Biochemist: An arginine juts from a strand of our target, bacterial dodecin, with both an aromatic ring and an acidic side chain of the nanobody against it. Here are the sequences.

Dodecin: MAVLKVIEVLASSNKSWEQATANAVKEASKTIKNIRSVYVNEQSAVVTGDTVSEFRVNVKITFEVK

Starting nanobody: QVQLQESGGGLVQPGGSLRLSCAASGSISSIYAMGWYRQVPGKERELVATIFSNGFTNFADSARGRFTISRGNAKNTVYLQMNNLKPEDTAVYYCWSELKSRRFPRTWGQGTQVTVSS

Predicted complex (target, then binder):
Amino acid sequence: MAVLKVIEVLASSNKSWEQATANAVKEASKTIKNIRSVYVNEQSAVVTGDTVSEFRVNVKITFEVK
Amino acid sequence: QVQLQESGGGLVQPGGSLRLSCAASGSISSIYAMGWYRQVPGKERELVATIFSNGFTNFADSARGRFTISRGNAKNTVYLQMNNLKPEDTAVYYCWSELKSRRFPRTWGQGTQVTVSS
Repeated sequence: MAVLKVIEVLASSNKSWEQATANAVKEASKTIKNIRSVYVNEQSAVVTGDTVSEFRVNVKITFEVK
Repeated sequence: QVQLQESGGGLVQPGGSLRLSCAASGSISSIYAMGWYRQVPGKERELVATIFSNGFTNFADSARGRFTISRGNAKNTVYLQMNNLKPEDTAVYYCWSELKSRRFPRTWGQGTQVTVSS
């Protein structure tokens, strides 16, 4: 019987929310095996002047523990 | 409320290093992220580095590889270690913090001048 665990990860990128999500998964993968999915809880951004300067995500990463 | 106290700026030669410190006081358990922006006169502030409450970090392309950001053991102080400094790193560096609620604007420090010249 496989157990699924979920962790919350905060991450960002200067380029896009897609890259921020990828960054979250990449960082989690350094210590977590068998990542199965990522769920984006929130997207937010920092605005500097009239441009978006940082793309931020709060995600839940689901992984399998055997 | 969170209050920020910056230190560590100064004059340094090209190739040198500086370590900036930002001490937060007040409701520090409510902090979501801290970091550094810098501003050259006449330009917009630009992101240098961010550290989130979970330890994740982000850097501007100009800083990646040369700067590191870290949090002190008590979680109320953030450090920006700046190595291999270049004249284009000359700016006023502002510490900032964001609360978990994010209903309120960022708290900013007063800024600390970093000057890189021979």

Structural biologist: That is the target's R56, numbering sequentially along each chain rather than by an antibody scheme. Every structure and binding outcome here is a computer prediction, not a measurement. Each step is compared with the incumbent, the best design so far.

Biochemist: The binder's E98, in CDR3, forms a salt bridge with that arginine. What does E98Q do?

Structural biologist: It ranks worse, and the complex can no longer be modelled with confidence. Glutamine has nearly the same shape but no charge, which suggests the charge matters.

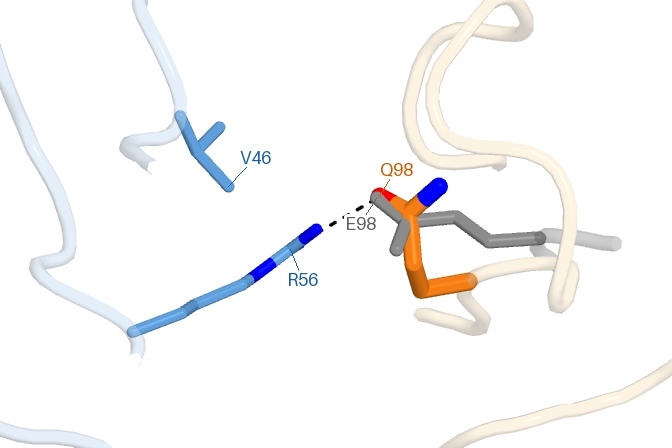
E98Q near the target's V46 and R56, with the old side chain gray, the new one orange and target residues blue. These views use one predicted model apiece and draw its polar contacts as dashes; the description keeps to bonds found in a majority of the models.

Biochemist: In CDR2, the binder's N58 hydrogen bonds to the target's S12, N14 and E54. And N58V?

Structural biologist: Predicted affinity falls, with no reliable binding mode. Valine's side chain cannot make those hydrogen bonds, a likely cause.

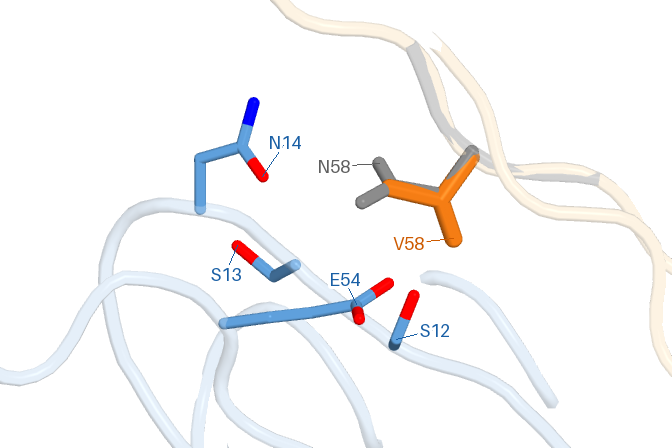
N58V overlaid on the earlier pose, with the target's S12, S13, N14 and E54.

Biochemist: Y32, in CDR1, rests against the target's L10. What about Y32G?

Structural biologist: A predicted loss, and the placement becomes uncertain. Glycine removes the whole side chain, presumably uncovering the leucine and loosening the loop.

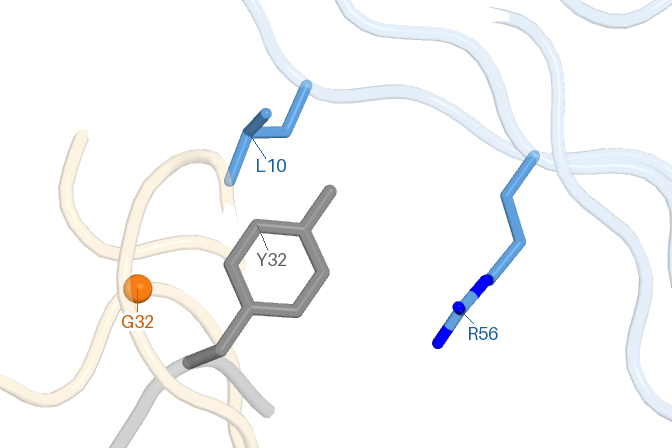
Y32G with the target's L10 and R56.

Biochemist: Back to the partner of the target's R56: E98Y?

Structural biologist: That ranks worse, without a trustworthy pose. An aromatic ring can stack on arginine, but neither tyrosine nor glutamine seems to replace the negative charge.

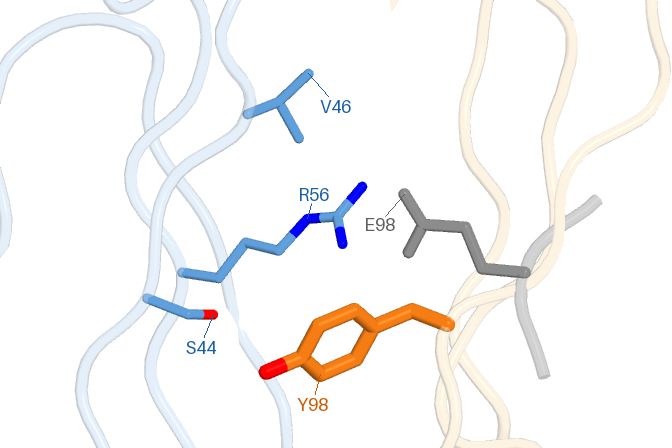
E98Y with the target's S44, V46 and R56.

Biochemist: F52, in CDR2, lies across the target's L10, A11, S12 and R56. How does F52T fare?

Structural biologist: Predicted affinity is lower, and the docking is unresolved. Threonine is probably too small to cover that surface.

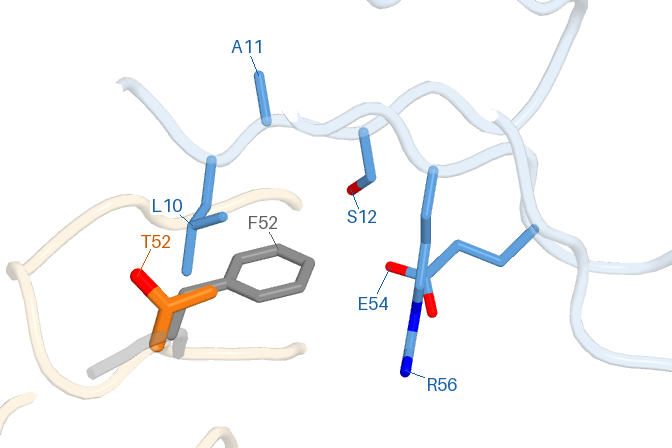
F52T overlaid on the earlier pose, with the target's L10, A11, S12, E54 and R56.

Biochemist: N58T puts a hydroxyl where the binder's amide meets the target's S12, N14 and E54. The result?

Structural biologist: It is predicted to diminish binding, and no dependable pose emerges. Polarity alone seems insufficient; asparagine's reach and its paired donor and acceptor may be needed.

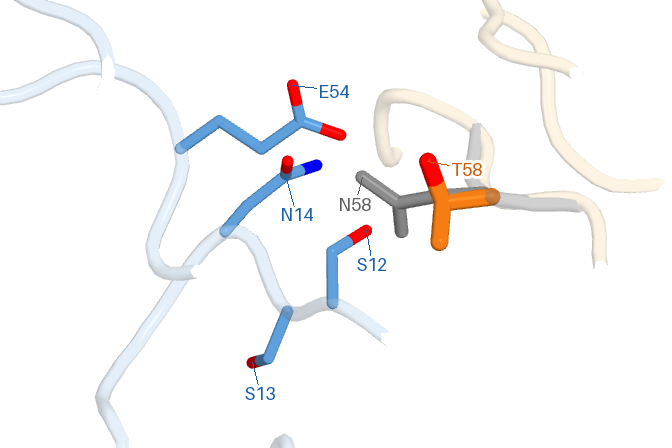
N58T overlaid on the earlier pose, with the target's S12, S13, N14 and E54.

Biochemist: F104, in CDR3, has no persistent contact with dodecin. What happens with F104H?

Structural biologist: Predicted affinity rises, making this the incumbent. The histidine has no lasting contact either, and the binder's N58 loses its hydrogen bond to the target's S12, so the contacts don't explain the gain.

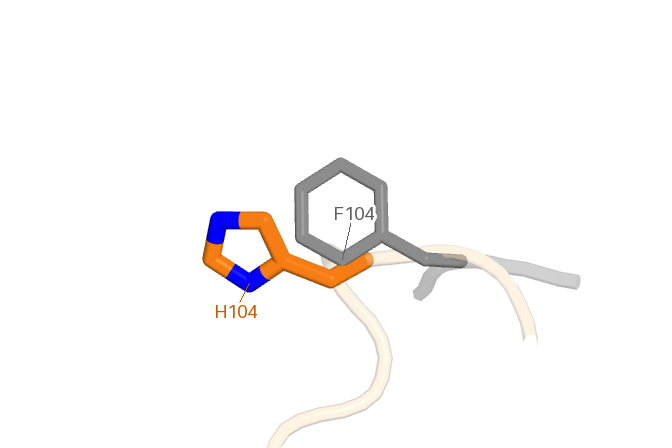
F104H, with no target residue close enough to draw.

Biochemist: On that background, F52 touches the target's L10, S12 and R56. What of F52Y?

Structural biologist: It ranks worse, leaving the binding mode in doubt. The added hydroxyl may not fit. Taken with threonine, this suggests the spot suits a plain aromatic ring.

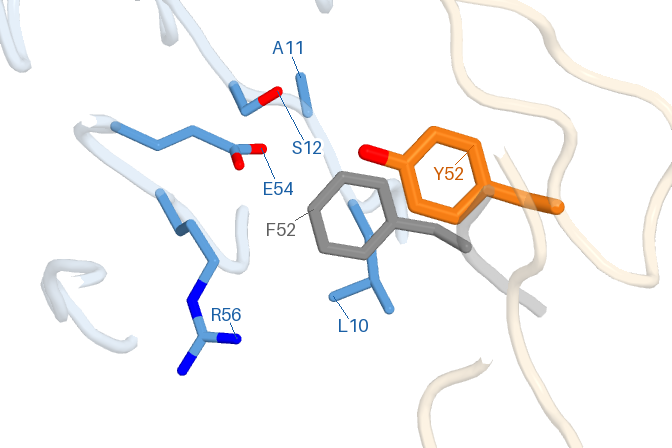
F52Y with the target's L10, A11, S12, E54 and R56.

Biochemist: F59, in CDR2, hydrogen bonds through its backbone to the target's N14. And F59L?

Structural biologist: A predicted gain, so it joins F104H in the incumbent. The backbone bond survives, and the binder's framework L47 now meets the target's V46. Perhaps the smaller side chain lets its neighbourhood settle closer.

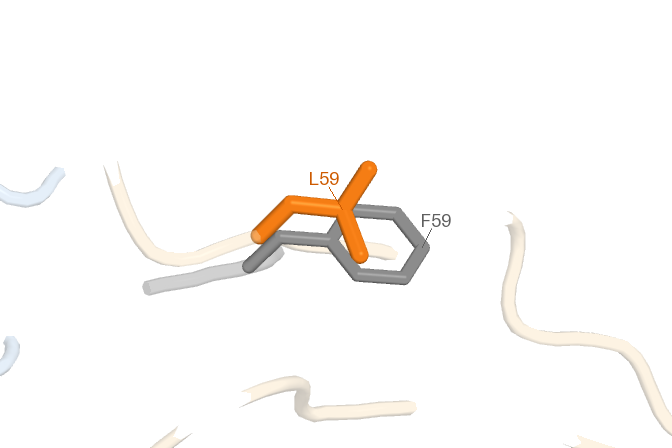
F59L, with no target residue near enough to show.

Biochemist: The binder's N58 now bonds to the target's N14 and E54. What does N58Y give?

Structural biologist: Predicted affinity falls sharply, and no credible pose remains. Like valine and threonine, tyrosine probably cannot reproduce the amide's bonds, and its bulk may crowd the site too.

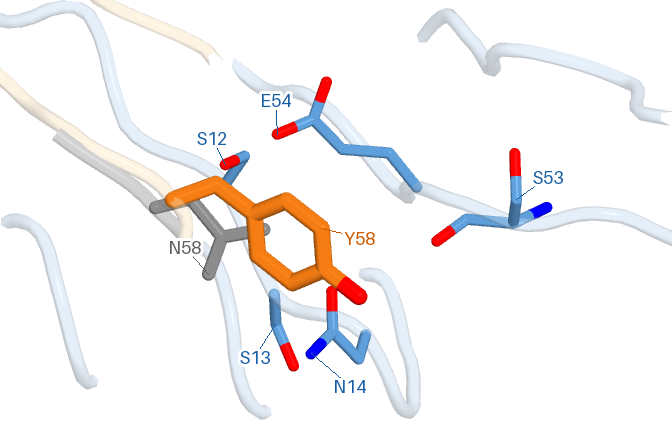
N58Y overlaid on the earlier pose, with the target's S12, S13, N14, S53 and E54.

Biochemist: The binder's S53, in CDR2, only grazes the target's L10. How about S53T?

Structural biologist: The ranking is essentially unchanged, and the incumbent stays. Threonine brushes L10 just as lightly, so the extra methyl apparently finds little to do.

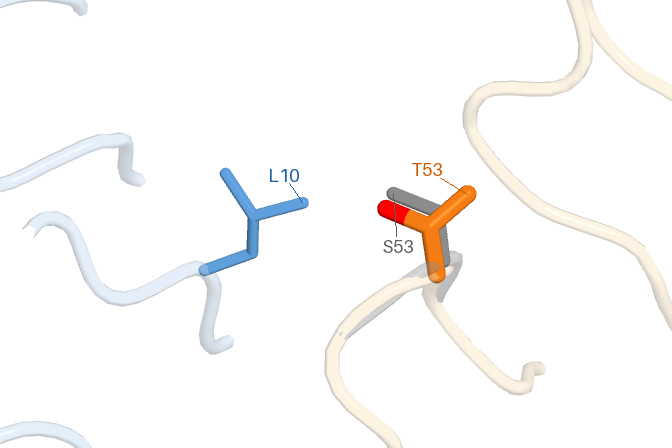
S53T beside the target's L10.

Biochemist: R103, in CDR3, makes no stable contact with the target. What follows from R103P?

Structural biologist: It ranks far better and is carried forward. Proline makes no stable contact itself, but the neighbouring H104 now nestles against the target's E42 and hydrogen bonds to it. Proline restricts the backbone, so it plausibly holds the loop in a shape that presents the histidine.

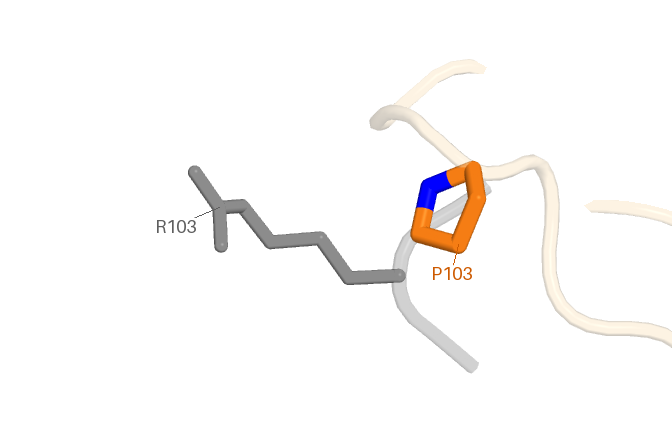
R103P with the old binder overlaid on the new pose, and no target residue close enough to draw.

Biochemist: With the binder's H104 touching and bonding to the target's E42, what does H104Y do?

Structural biologist: Predicted affinity is lower. Tyrosine keeps both kinds of contact with E42, so these don't account for the loss. Histidine's smaller ring may simply fit better.

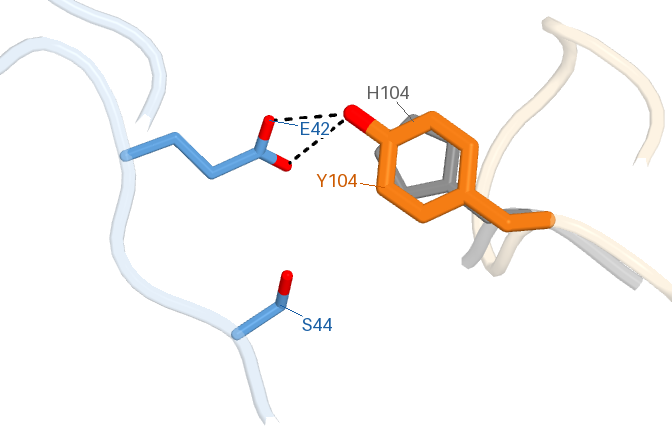
H104Y with the target's E42 and S44.

Biochemist: F56, in CDR2, spans the target's strand residues L10, A11 and S12 and helix residues N23 and E27. And F56K?

Structural biologist: A large predicted loss. Lysine just skims L10, and the binder's F52 loses contact with the target's A11. Although E27 offers an opposite charge, this patch appears to need a broad, flat side chain.

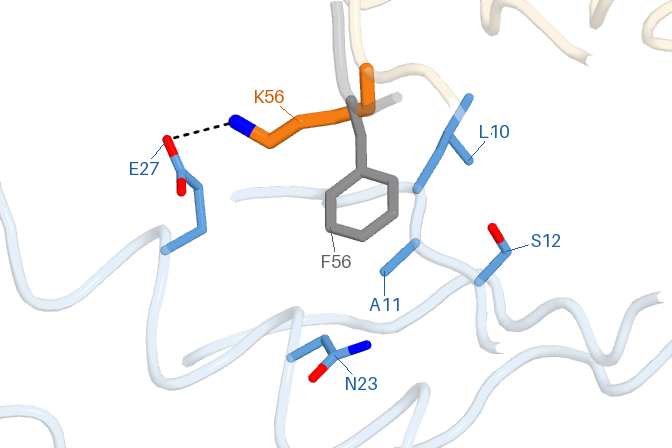
F56K with the target's L10, A11, S12, N23 and E27.

Biochemist: T50, also in CDR2, sits against the target's E54 and hydrogen bonds to it. What about T50P?

Structural biologist: It ranks far worse. Proline still touches E54 but loses the hydrogen bond, and the bond from the binder's D61 to the target's N14 disappears too. Both the missing hydroxyl and a distorted backbone could contribute.

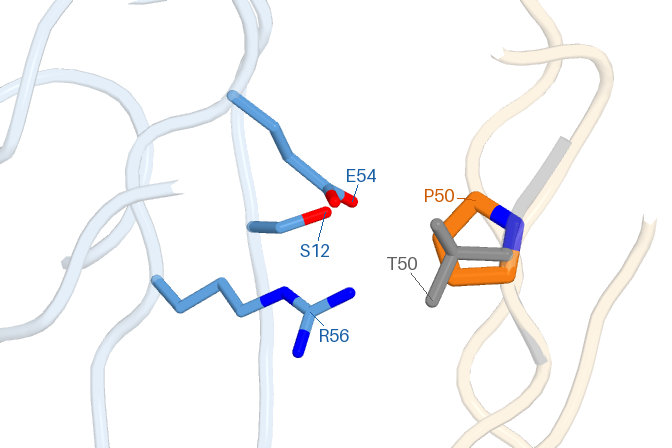
T50P with the target's S12, E54 and R56.

Biochemist: Y32F takes the hydroxyl off the binder's ring that leans on the target's L10. How does that come out?

Structural biologist: Predicted affinity falls. Phenylalanine still lies against L10, so the contacts leave this unexplained. Since glycine also ranks worse, the whole tyrosine, hydroxyl included, seems to matter.

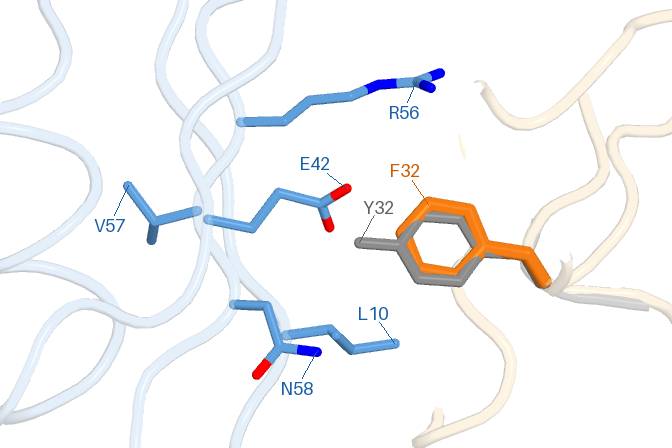
Y32F with the target's L10, E42, R56, V57 and N58.

Biochemist: Which design is best overall?

Structural biologist: The one carrying F59L+R103P+F104H. It ranks far better than the start, and its interface is predicted with confidence.

Its sequence is: QVQLQESGGGLVQPGGSLRLSCAASGSISSIYAMGWYRQVPGKERELVATIFSNGFTNLADSARGRFTISRGNAKNTVYLQMNNLKPEDTAVYYCWSELKSRPHPRTWGQGTQVTVSS

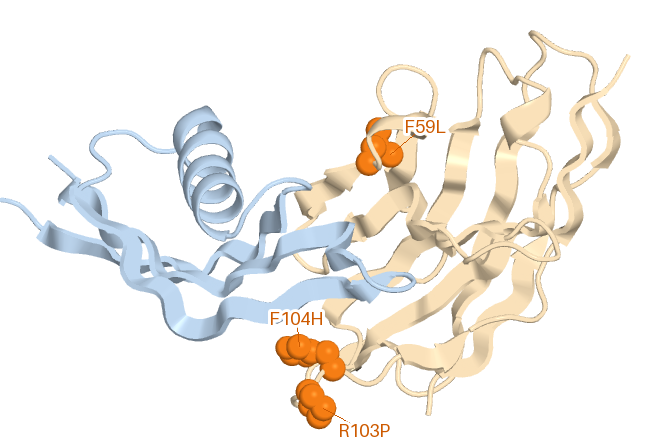
The whole final complex, with dodecin pale blue, the nanobody pale orange and the changed side chains as orange spheres.

Biochemist: So what does this target want from a binder?

Structural biologist: The predictions favor aromatic cover around the target's L10: tyrosine at binder position 32, and phenylalanines at 52 and 56, the latter reaching to the helix. They favor precise polar partners too, with the binder's T50 and N58 bonding to the target's E54, N58 also reaching N14, and a negative charge at 98 facing the target's R56.

At the target's E42, the best design offers a salt bridge from R102 and a hydrogen bond from H104, apparently positioned by P103. Leucine is preferred to phenylalanine at binder position 59, where the contact runs through the backbone, and 53 accepts serine or threonine.

The predictions argue against removing the charge at 98, replacing the amide at 58, giving up the aromatic rings, or putting proline at 50. Even a hydroxyl added at 52 or removed at 32 is disfavored, as is tyrosine for histidine at 104. The predicted gains come instead from side chains with little direct contact at first, around a core that is best left intact.